# A helical minibinder against ferredoxin–NAD(+) reductase

## The target and its site

The target is ferredoxin–NAD(+) reductase from *Crenothrix polyspora*, or possibly one domain of it.

Target sequence: MLLVGTGTGLAPLVGIIYDALQQNHTGPIHLFHGSRDIDGLYLMNEMRELAVTVDNFYYTPCLSGENTATDLITGRAHDVAFAATPTLKGWRVYLCGHPEMVQQTQKKAYLKGASLSDIYTDAFHVNLPTVNVVSSNAF

Starting sequence of the 92-residue minibinder: DEEDEKIKNRMRLLFLQFILILALLHSGDGSAKEFRKRLKEAKKAKKELRKDGSKLKSPKARKLFRKVMKIMKRMAKEIEEMIKKKEEKEKQ

Backbone model:
Amino acid sequence: MLLVGTGTGLAPLVGIIYDALQQNHTGPIHLFHGSRDIDGLYLMNEMRELAVTVDNFYYTPCLSGENTATDLITGRAHDVAFAATPTLKGWRVYLCGHPEMVQQTQKKAYLKGASLSDIYTDAFHVNLPTVNVVSSNAF
Amino acid sequence: DEEDEKIKNRMRLLFLQFILILALLHSGDGSAKEFRKRLKEAKKAKKELRKDGSKLKSPKARKLFRKVMKIMKRMAKEIEEMIKKKEEKEKQ
């Protein structure tokens, strides 16, 4: 799974990751989250810690603006994602964020080998997770 | 170890649940009442999960478990603060 988000587009992508792990997805899950400034890269510490706790989850925060003094990768999230994935054949791709990023990334993902039916944009909604009745923890 | 993996899976999903609540609060969608319900459910699940921490056999797994429990406690406090601010806005 390849997930690319900008700004507040993080929340729907986290919901998709939750659903994938609840359904025992074992393939790689790569999240690229981008912003122009550092304030838009919220929850970085939490996402880095999630990557430590989930063996198939990989997190790459990207800073496209002028503050390059940090340990963050410089670049737009979709450019960094495509550099890291030379082919997208057989990949599911999830895009959420600025409409221009979504449209450009959708076109390039197709050209990189992703099937149009495996590219998901703006069509997904995030429901807050609830503890179900089969869990030993809560009702 | 299958038993350790079951506990770790519950921990991972609960950790994601706290992250999702925070991420949705940052996006500004939803009501403060709904977020309070979700926080209450997550905190209840966290309390139940804490009871099983001593069942982890691997010392490495127990260390990670304690670290993640501490992080979720911090996230719960942050979520509470954001909900309080949202409630004040909704009264205006």

The site is formed mainly by two target helices and adjacent loops. Ala11, Val14, Ile17, Tyr18, Leu21, Met47 and Leu50 make a largely hydrophobic patch, bordered by Glu46, Glu49 and Thr53 and by a loop carrying Leu128. Binder helix 1 lies along the patch, helix 2 reaches the loop, and helix 3 faces the glutamates.

All structures and shifts in binding described here are computed, not measured. Changes always refer to the binder, and each design is compared with the baseline, the best design up to that point.

## Helix 1 and the hydrophobic patch

The first design combines S27A, at a serine that grazes target Thr8, with E48K, at a helix 2 glutamate with no lasting target contact. With these changes, the complex is predicted to form about as readily, so neither is kept. Ala27 rests against Thr8 to no evident benefit, and Lys48 stays clear of the target.

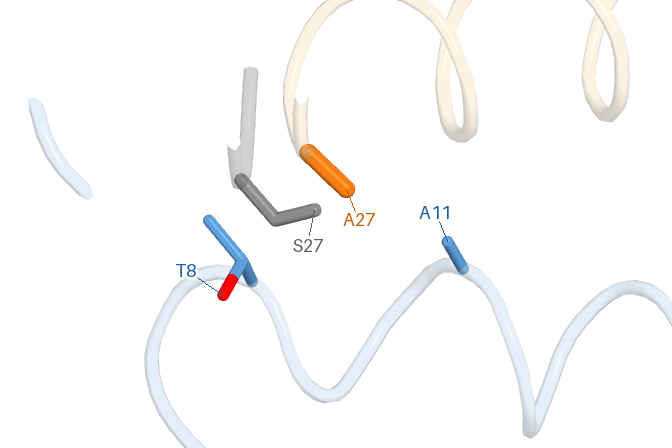
S27A near target Thr8 and Ala11, with the old side chain gray, the new one orange and the target's residues blue. The close-ups each come from a single predicted structure, whose polar contacts are dashed; the discussion ignores those that don't recur across predictions.

N9Q lengthens a helix 1 asparagine that has no stable contact with the target. Binding is expected to increase, and this design becomes the baseline. Gln9 forms a hydrogen bond to the backbone of target Leu21, probably because the extra methylene brings its amide within reach.

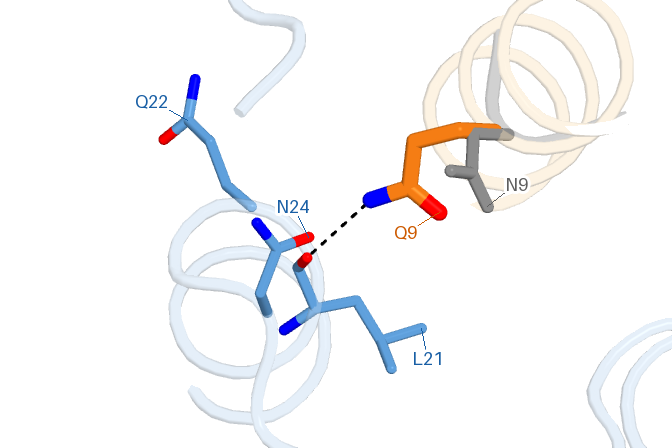
N9Q beside target Leu21, Gln22 and Asn24.

F15L, I19G and E78Y are made together. Phe15 lies against target Glu49 and Leu50, Ile19 against Val14, Glu46, Met47 and Leu50, and Glu78 near the like-charged Glu46. Should the binder carry all three, its predicted affinity falls sharply. No reliable binding arrangement emerges. Glycine is a plausible cause, since it removes a central hydrophobic side chain and favors helices poorly.

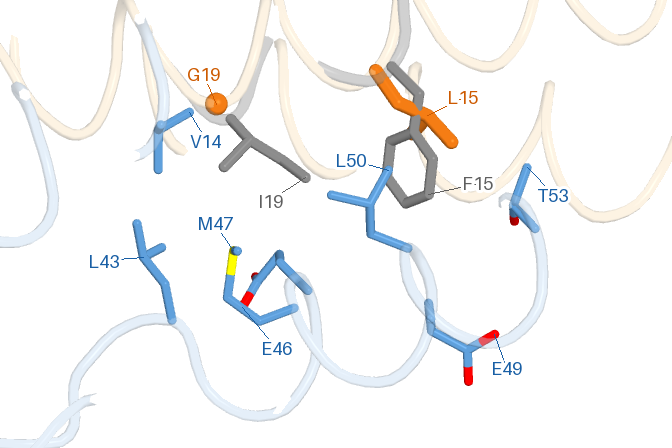
I19G and F15L laid onto the earlier design's pose, with target Val14, Glu46, Met47, Glu49 and Leu50.

The next design pairs I19M, at that same central isoleucine, with K67R, at a helix 3 lysine salt-bridged to target Glu49. Predicted affinity improves, and both changes enter the baseline. Met19 exchanges target Val14 for Leu43 while keeping its other partners. Arg67 retains the salt bridge and also packs against Glu49, and binder Arg12 gains a hydrogen bond to Thr53. Flexible methionine may fit the patch better, although the two contributions cannot be separated.

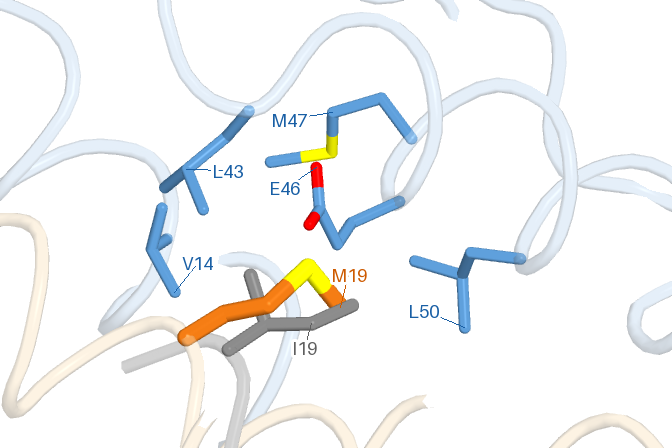
I19M among target Val14, Leu43, Glu46, Met47 and Leu50.

F15W enlarges the ring now lying over target Glu46, Glu49 and Leu50, while F35Q replaces a helix 2 contact with target Leu128. Modelled binding goes down steeply, and the binder can no longer be placed with confidence. Tryptophan may be too bulky, or glutamine may remove useful hydrophobic packing.

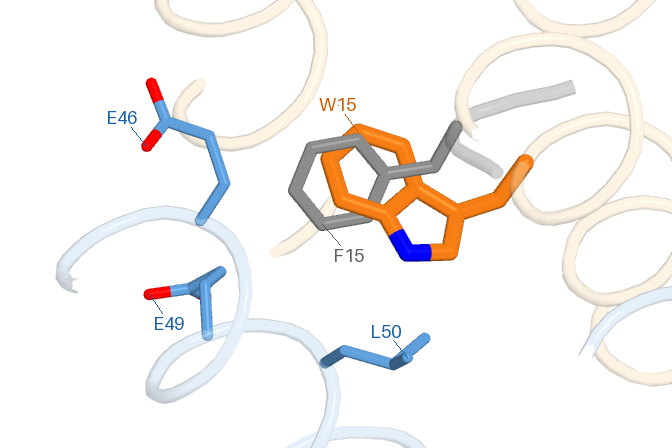
F15W laid onto the earlier design's pose, beside target Glu46, Glu49 and Leu50.

## The polar border and the Leu128 loop

H26Y, S27T and R67W alter, respectively, the contact with target Tyr42, the light touch on Thr8 and the salt bridge to Glu49. The combination is predicted to be strongly unfavorable for binding, and it yields no dependable model of the complex. Tryptophan cannot pair with the glutamate's charge, which is one possible explanation.

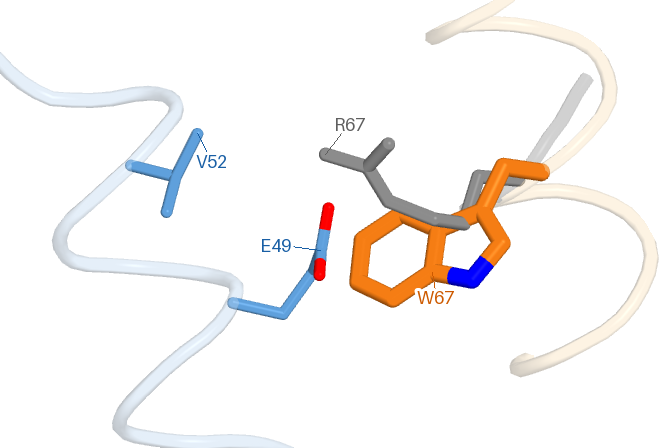
R67W laid onto the earlier design's pose, near target Glu49 and Val52.

Another design combines R12H, F15L and L20F. Arg12 hydrogen-bonds to target Thr53 and packs against it and Val54, Phe15 covers Leu50 and the glutamates, and Leu20 meets Val14, Val126 and Leu128. The complex is expected to form roughly as readily, and the baseline stands. His12 keeps a hydrogen bond to Thr53, Leu15 only brushes Glu46 and Leu50, and Phe20 contacts Ala11, Val14 and Leu128. Binder Gln9 gains a bond to Asn24 while some packing is lost elsewhere, so gains and losses may cancel.

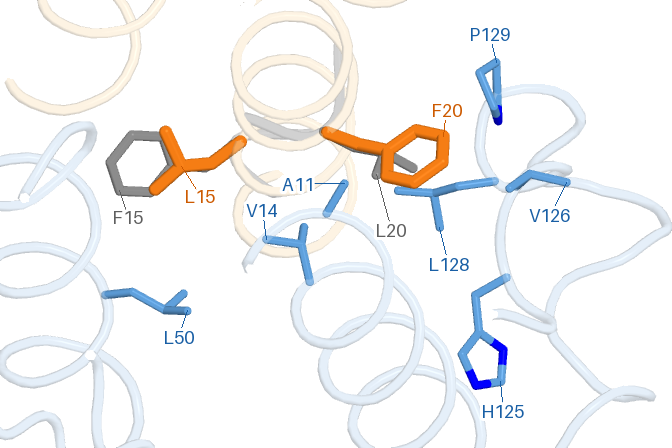
L20F and F15L with target Ala11, Val14, Leu50, Val126 and Leu128.

F15Y adds a hydroxyl to the ring over target Leu50. It comes with E41R, at a helix 2 position without a regular partner, and M75N, at a helix 3 contact with target Glu46. Binding is expected to decrease greatly. Tyr15 keeps its packing and even hydrogen-bonds to the Glu46 backbone, but Asn75 hardly reaches Glu46, and Arg41 only skims Thr130 and Asn132. Binder Met19 also loses Leu43. The new hydrogen bond seemingly cannot compensate for the thinner packing.

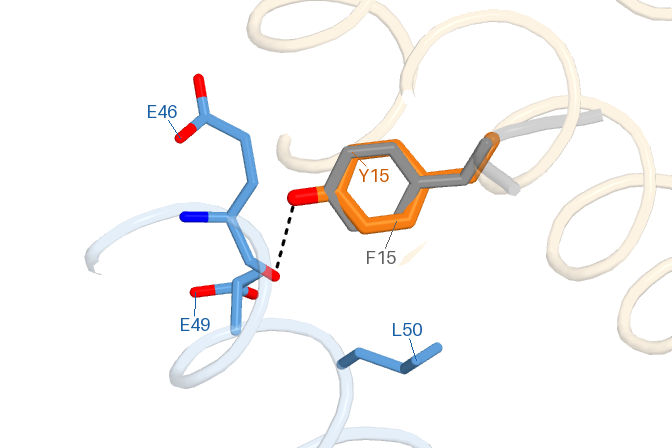
F15Y against target Glu46, Glu49 and Leu50.

R12K replaces the arginine bonded to target Thr53, and F15R puts a charge in place of the ring beside Glu46, Glu49 and Leu50. With both, predicted affinity falls. Lys12 packs against Leu21 and Val54 without the hydrogen bonds. Arg15 bonds to Thr53 and touches Leu50, but forms no salt bridge with either glutamate. It may therefore pay the cost of shedding water with little return.

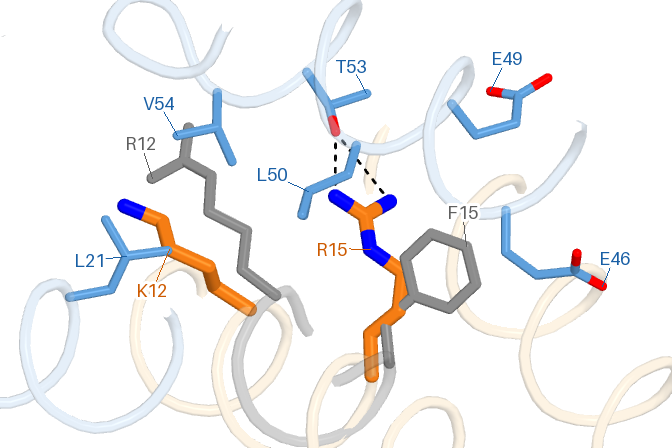
F15R and R12K with target Leu21, Glu46, Glu49, Leu50, Thr53 and Val54.

L16M, L20N and L64K replace three leucines. Leu16 sits among target Ile17, Tyr18, Leu21 and Leu50, Leu20 bridges Val14 and the Leu128 loop, and Leu64 rests on Thr53. Computed affinity is severely compromised. Met16 keeps its partners and adds Val14, whereas Asn20 retains only Val14 and Lys64 scarcely meets Val52 and Thr53. Binder Arg12 also loses its hydrogen bonds. The two polar replacements are the likelier causes, as both give up hydrophobic packing.

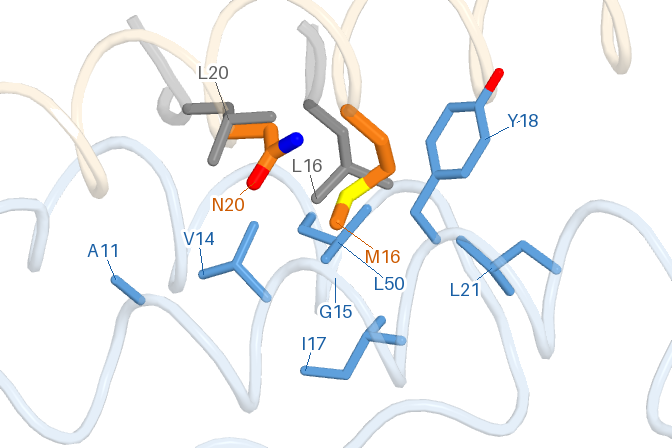
L16M and L20N with target Ala11, Val14, Ile17, Tyr18, Leu21 and Leu50.

H26D changes the histidine on target Tyr42, while R67K and I71M change two helix 3 residues against target Glu49. Predicted binding drops markedly. Lys67 preserves the salt bridge and Met71 spreads across Asn45, Glu46 and Glu49, but Asp26 makes only glancing contact with Tyr42. Replacing a ring with a short, charged side chain may account for the loss.

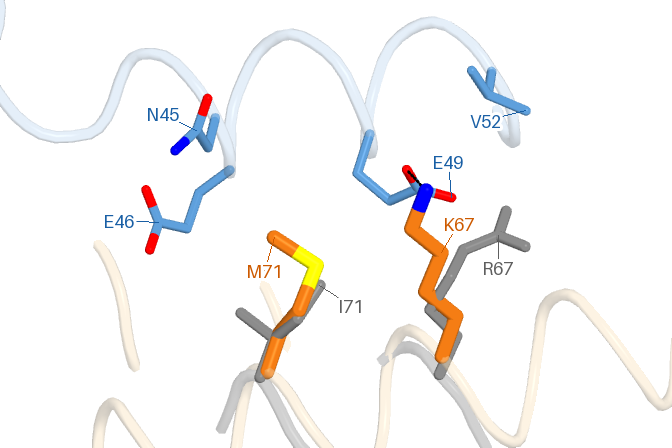
I71M and R67K beside target Asn45, Glu46, Glu49 and Val52.

F15Y is next combined with H26Q and E41Q, altering the rings on target Leu50 and Tyr42 and neutralizing a glutamate with no fixed partner. The set is predicted to be highly unfavorable, with no trustworthy placement of the binder. Both designs containing Tyr15 fare badly, but both also change position 41 and another contact, so the cause remains open.

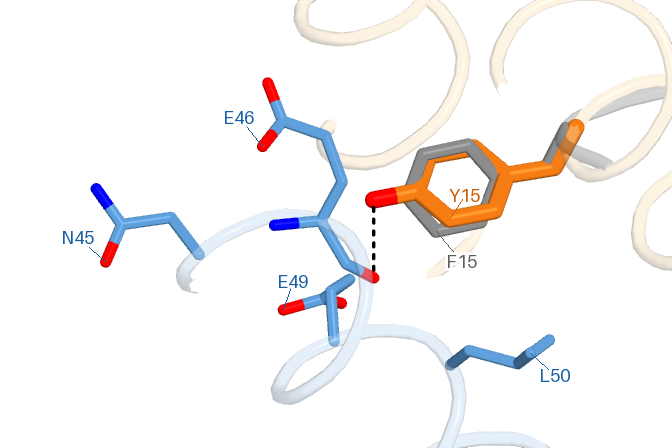
F15Y near target Asn45, Glu46, Glu49 and Leu50.

## The flanks of the patch

E5A, R12A and L22V shorten three helix 1 side chains. Glu5 has no persistent contact, Arg12 bonds to target Thr53, and Leu22 touches target Leu43. The complex is predicted to form more readily, and all three changes join the baseline. Ala5 remains free, Val22 keeps Leu43, and Ala12 only lightly meets Leu21, Leu50, Thr53 and Val54. Binder Gln9 gains a hydrogen bond to Asn24 and Leu20 reaches Ala11, while Leu24 and Arg38 lose Leu128. Helix 1 may seat slightly differently, but these contacts do not fully explain the gain.

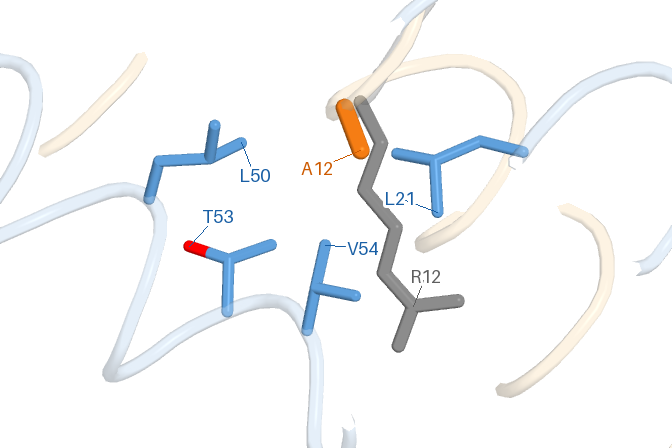
R12A facing target Leu21, Leu50, Thr53 and Val54.

A12M enlarges that lightly touching alanine, L16Y replaces the leucine among target Ile17, Tyr18, Leu21 and Leu50, and Q17S shortens a glutamine that currently lacks a steady partner. Binding is expected to decrease sharply. Met12 packs against Leu50 and Val54, Tyr16 keeps the leucine's partners, and Ser17 grazes Tyr18, Pro129 and Val131. The binder shifts, however, so that Phe15 loses both target glutamates and Met19 loses Glu46. The added bulk may push helix 1 out of position.

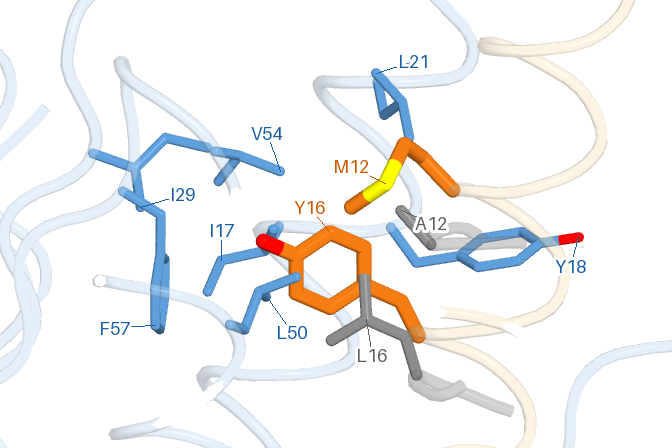
L16Y and A12M with target Ile17, Tyr18, Leu21, Leu50 and Val54.

H26Y, S27A and I71M revisit the contacts with target Tyr42, Thr8 and Glu49, respectively. Predicted affinity holds about steady, and the changes are not retained. Tyr26 still packs against Tyr42, Ala27 brushes Thr8, and Met71 extends to Asn45 and Glu46. Their tolerance here points toward R67W or S27T, and toward H26D, in the earlier losses, although the baseline has since changed.

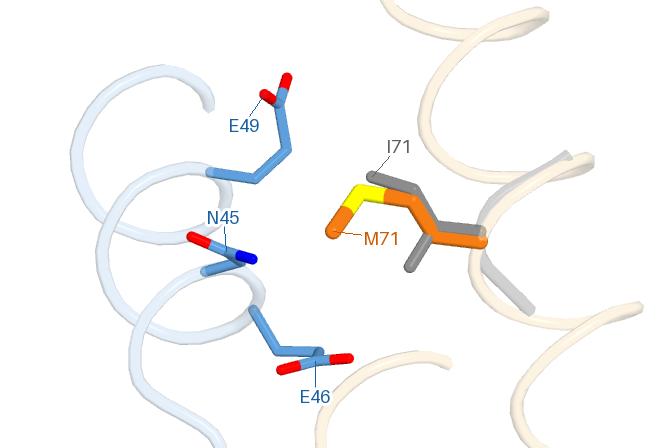
I71M against target Asn45, Glu46 and Glu49.

E41I alone makes the unpartnered helix 2 glutamate hydrophobic. Computed affinity is essentially unaltered, so the baseline stays. Ile41 meets target Thr130, while binder Gln17 reaches Val131 and Ala45 reaches Val133. These peripheral contacts apparently add little.

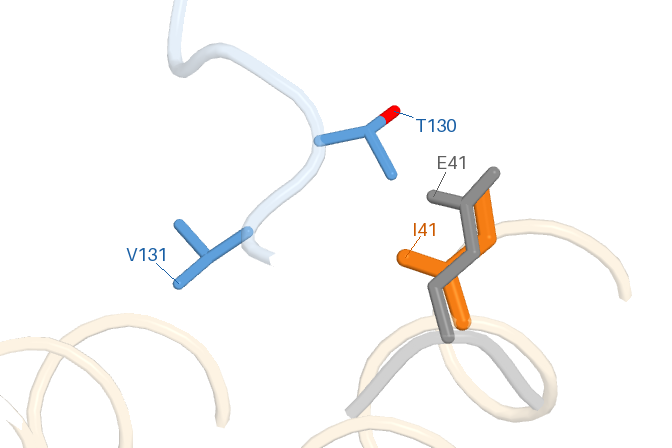
E41I beside target Thr130 and Val131.

M19F replaces the methionine among target Leu43, Glu46, Met47 and Leu50. It is accompanied by H26L, at the Tyr42 contact, and E41L, at the free glutamate. Modelled binding goes down greatly, and no convincing complex results. A rigid ring may not fit where methionine does, or leucine may be a poor partner for Tyr42.

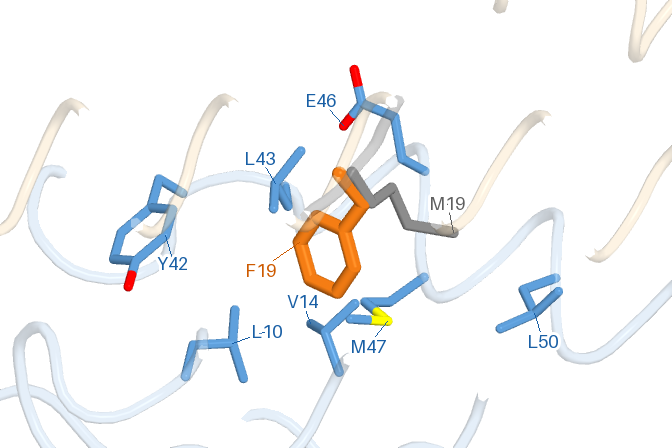
M19F laid onto the earlier design's pose, with target Val14, Tyr42, Leu43, Glu46, Met47 and Leu50.

Q17I and E41I place isoleucine at two positions without stable target contacts in the baseline. The pair is predicted to be very unfavorable for binding, leaving the binder's position uncertain. Since E41I alone is neutral, Q17I is implicated, at least in this combination. The contacts offer no explanation.

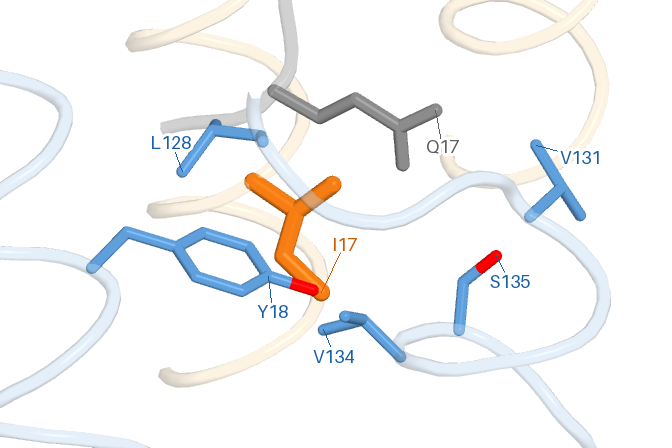
Q17I laid onto the earlier design's pose, near target Tyr18, Leu128, Val131, Val134 and Ser135.

## What the target wants from a binder

The best design carries E5A, N9Q, R12A, I19M, L22V and K67R. Its interface is modelled with confidence, and its predicted binding is far better than that of the starting design.

Final sequence: DEEDAKIKQRMALLFLQFMLIVALLHSGDGSAKEFRKRLKEAKKAKKELRKDGSKLKSPKARKLFRRVMKIMKRMAKEIEEMIKKKEEKEKQ

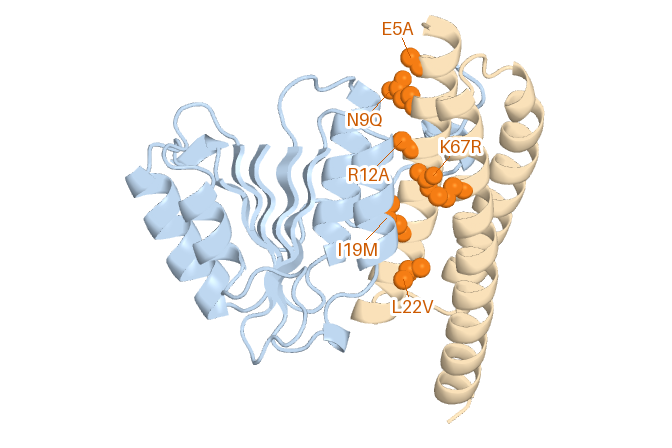
The final complex, with the target pale blue, the binder pale orange and the side chains that differ from the start as orange spheres.

The predictions favor a hydrophobic face on binder helix 1, carried by Leu13, Phe15, Leu16, Met19 and Leu20 and extended by Val22, Ala23 and Leu24. Leucine suits position 16, methionine suits 19, and leucine or phenylalanine is tolerated at 15 and 20, at least in the combination tested. Position 12 can be as small as alanine, so its hydrogen bonds to target Thr53 appear dispensable.

Around this face, the models favor glutamine at binder position 9 to reach target Leu21 and Asn24, the only gain traced to a single change. They also favor a ring at 26 against target Tyr42, a positive charge at 67 opposite Glu49, and hydrophobic helix 3 residues at 64, 71 and 75.

The predictions argue against glycine or phenylalanine at 19, larger or charged residues at 15, tyrosine at 16, polar residues at 20, loss of the ring at 26 or the charge at 67, and isoleucine at 17. Most of these cautions come from combined changes and are therefore provisional. Extra contacts from helix 2 near target Thr130 bring no predicted advantage.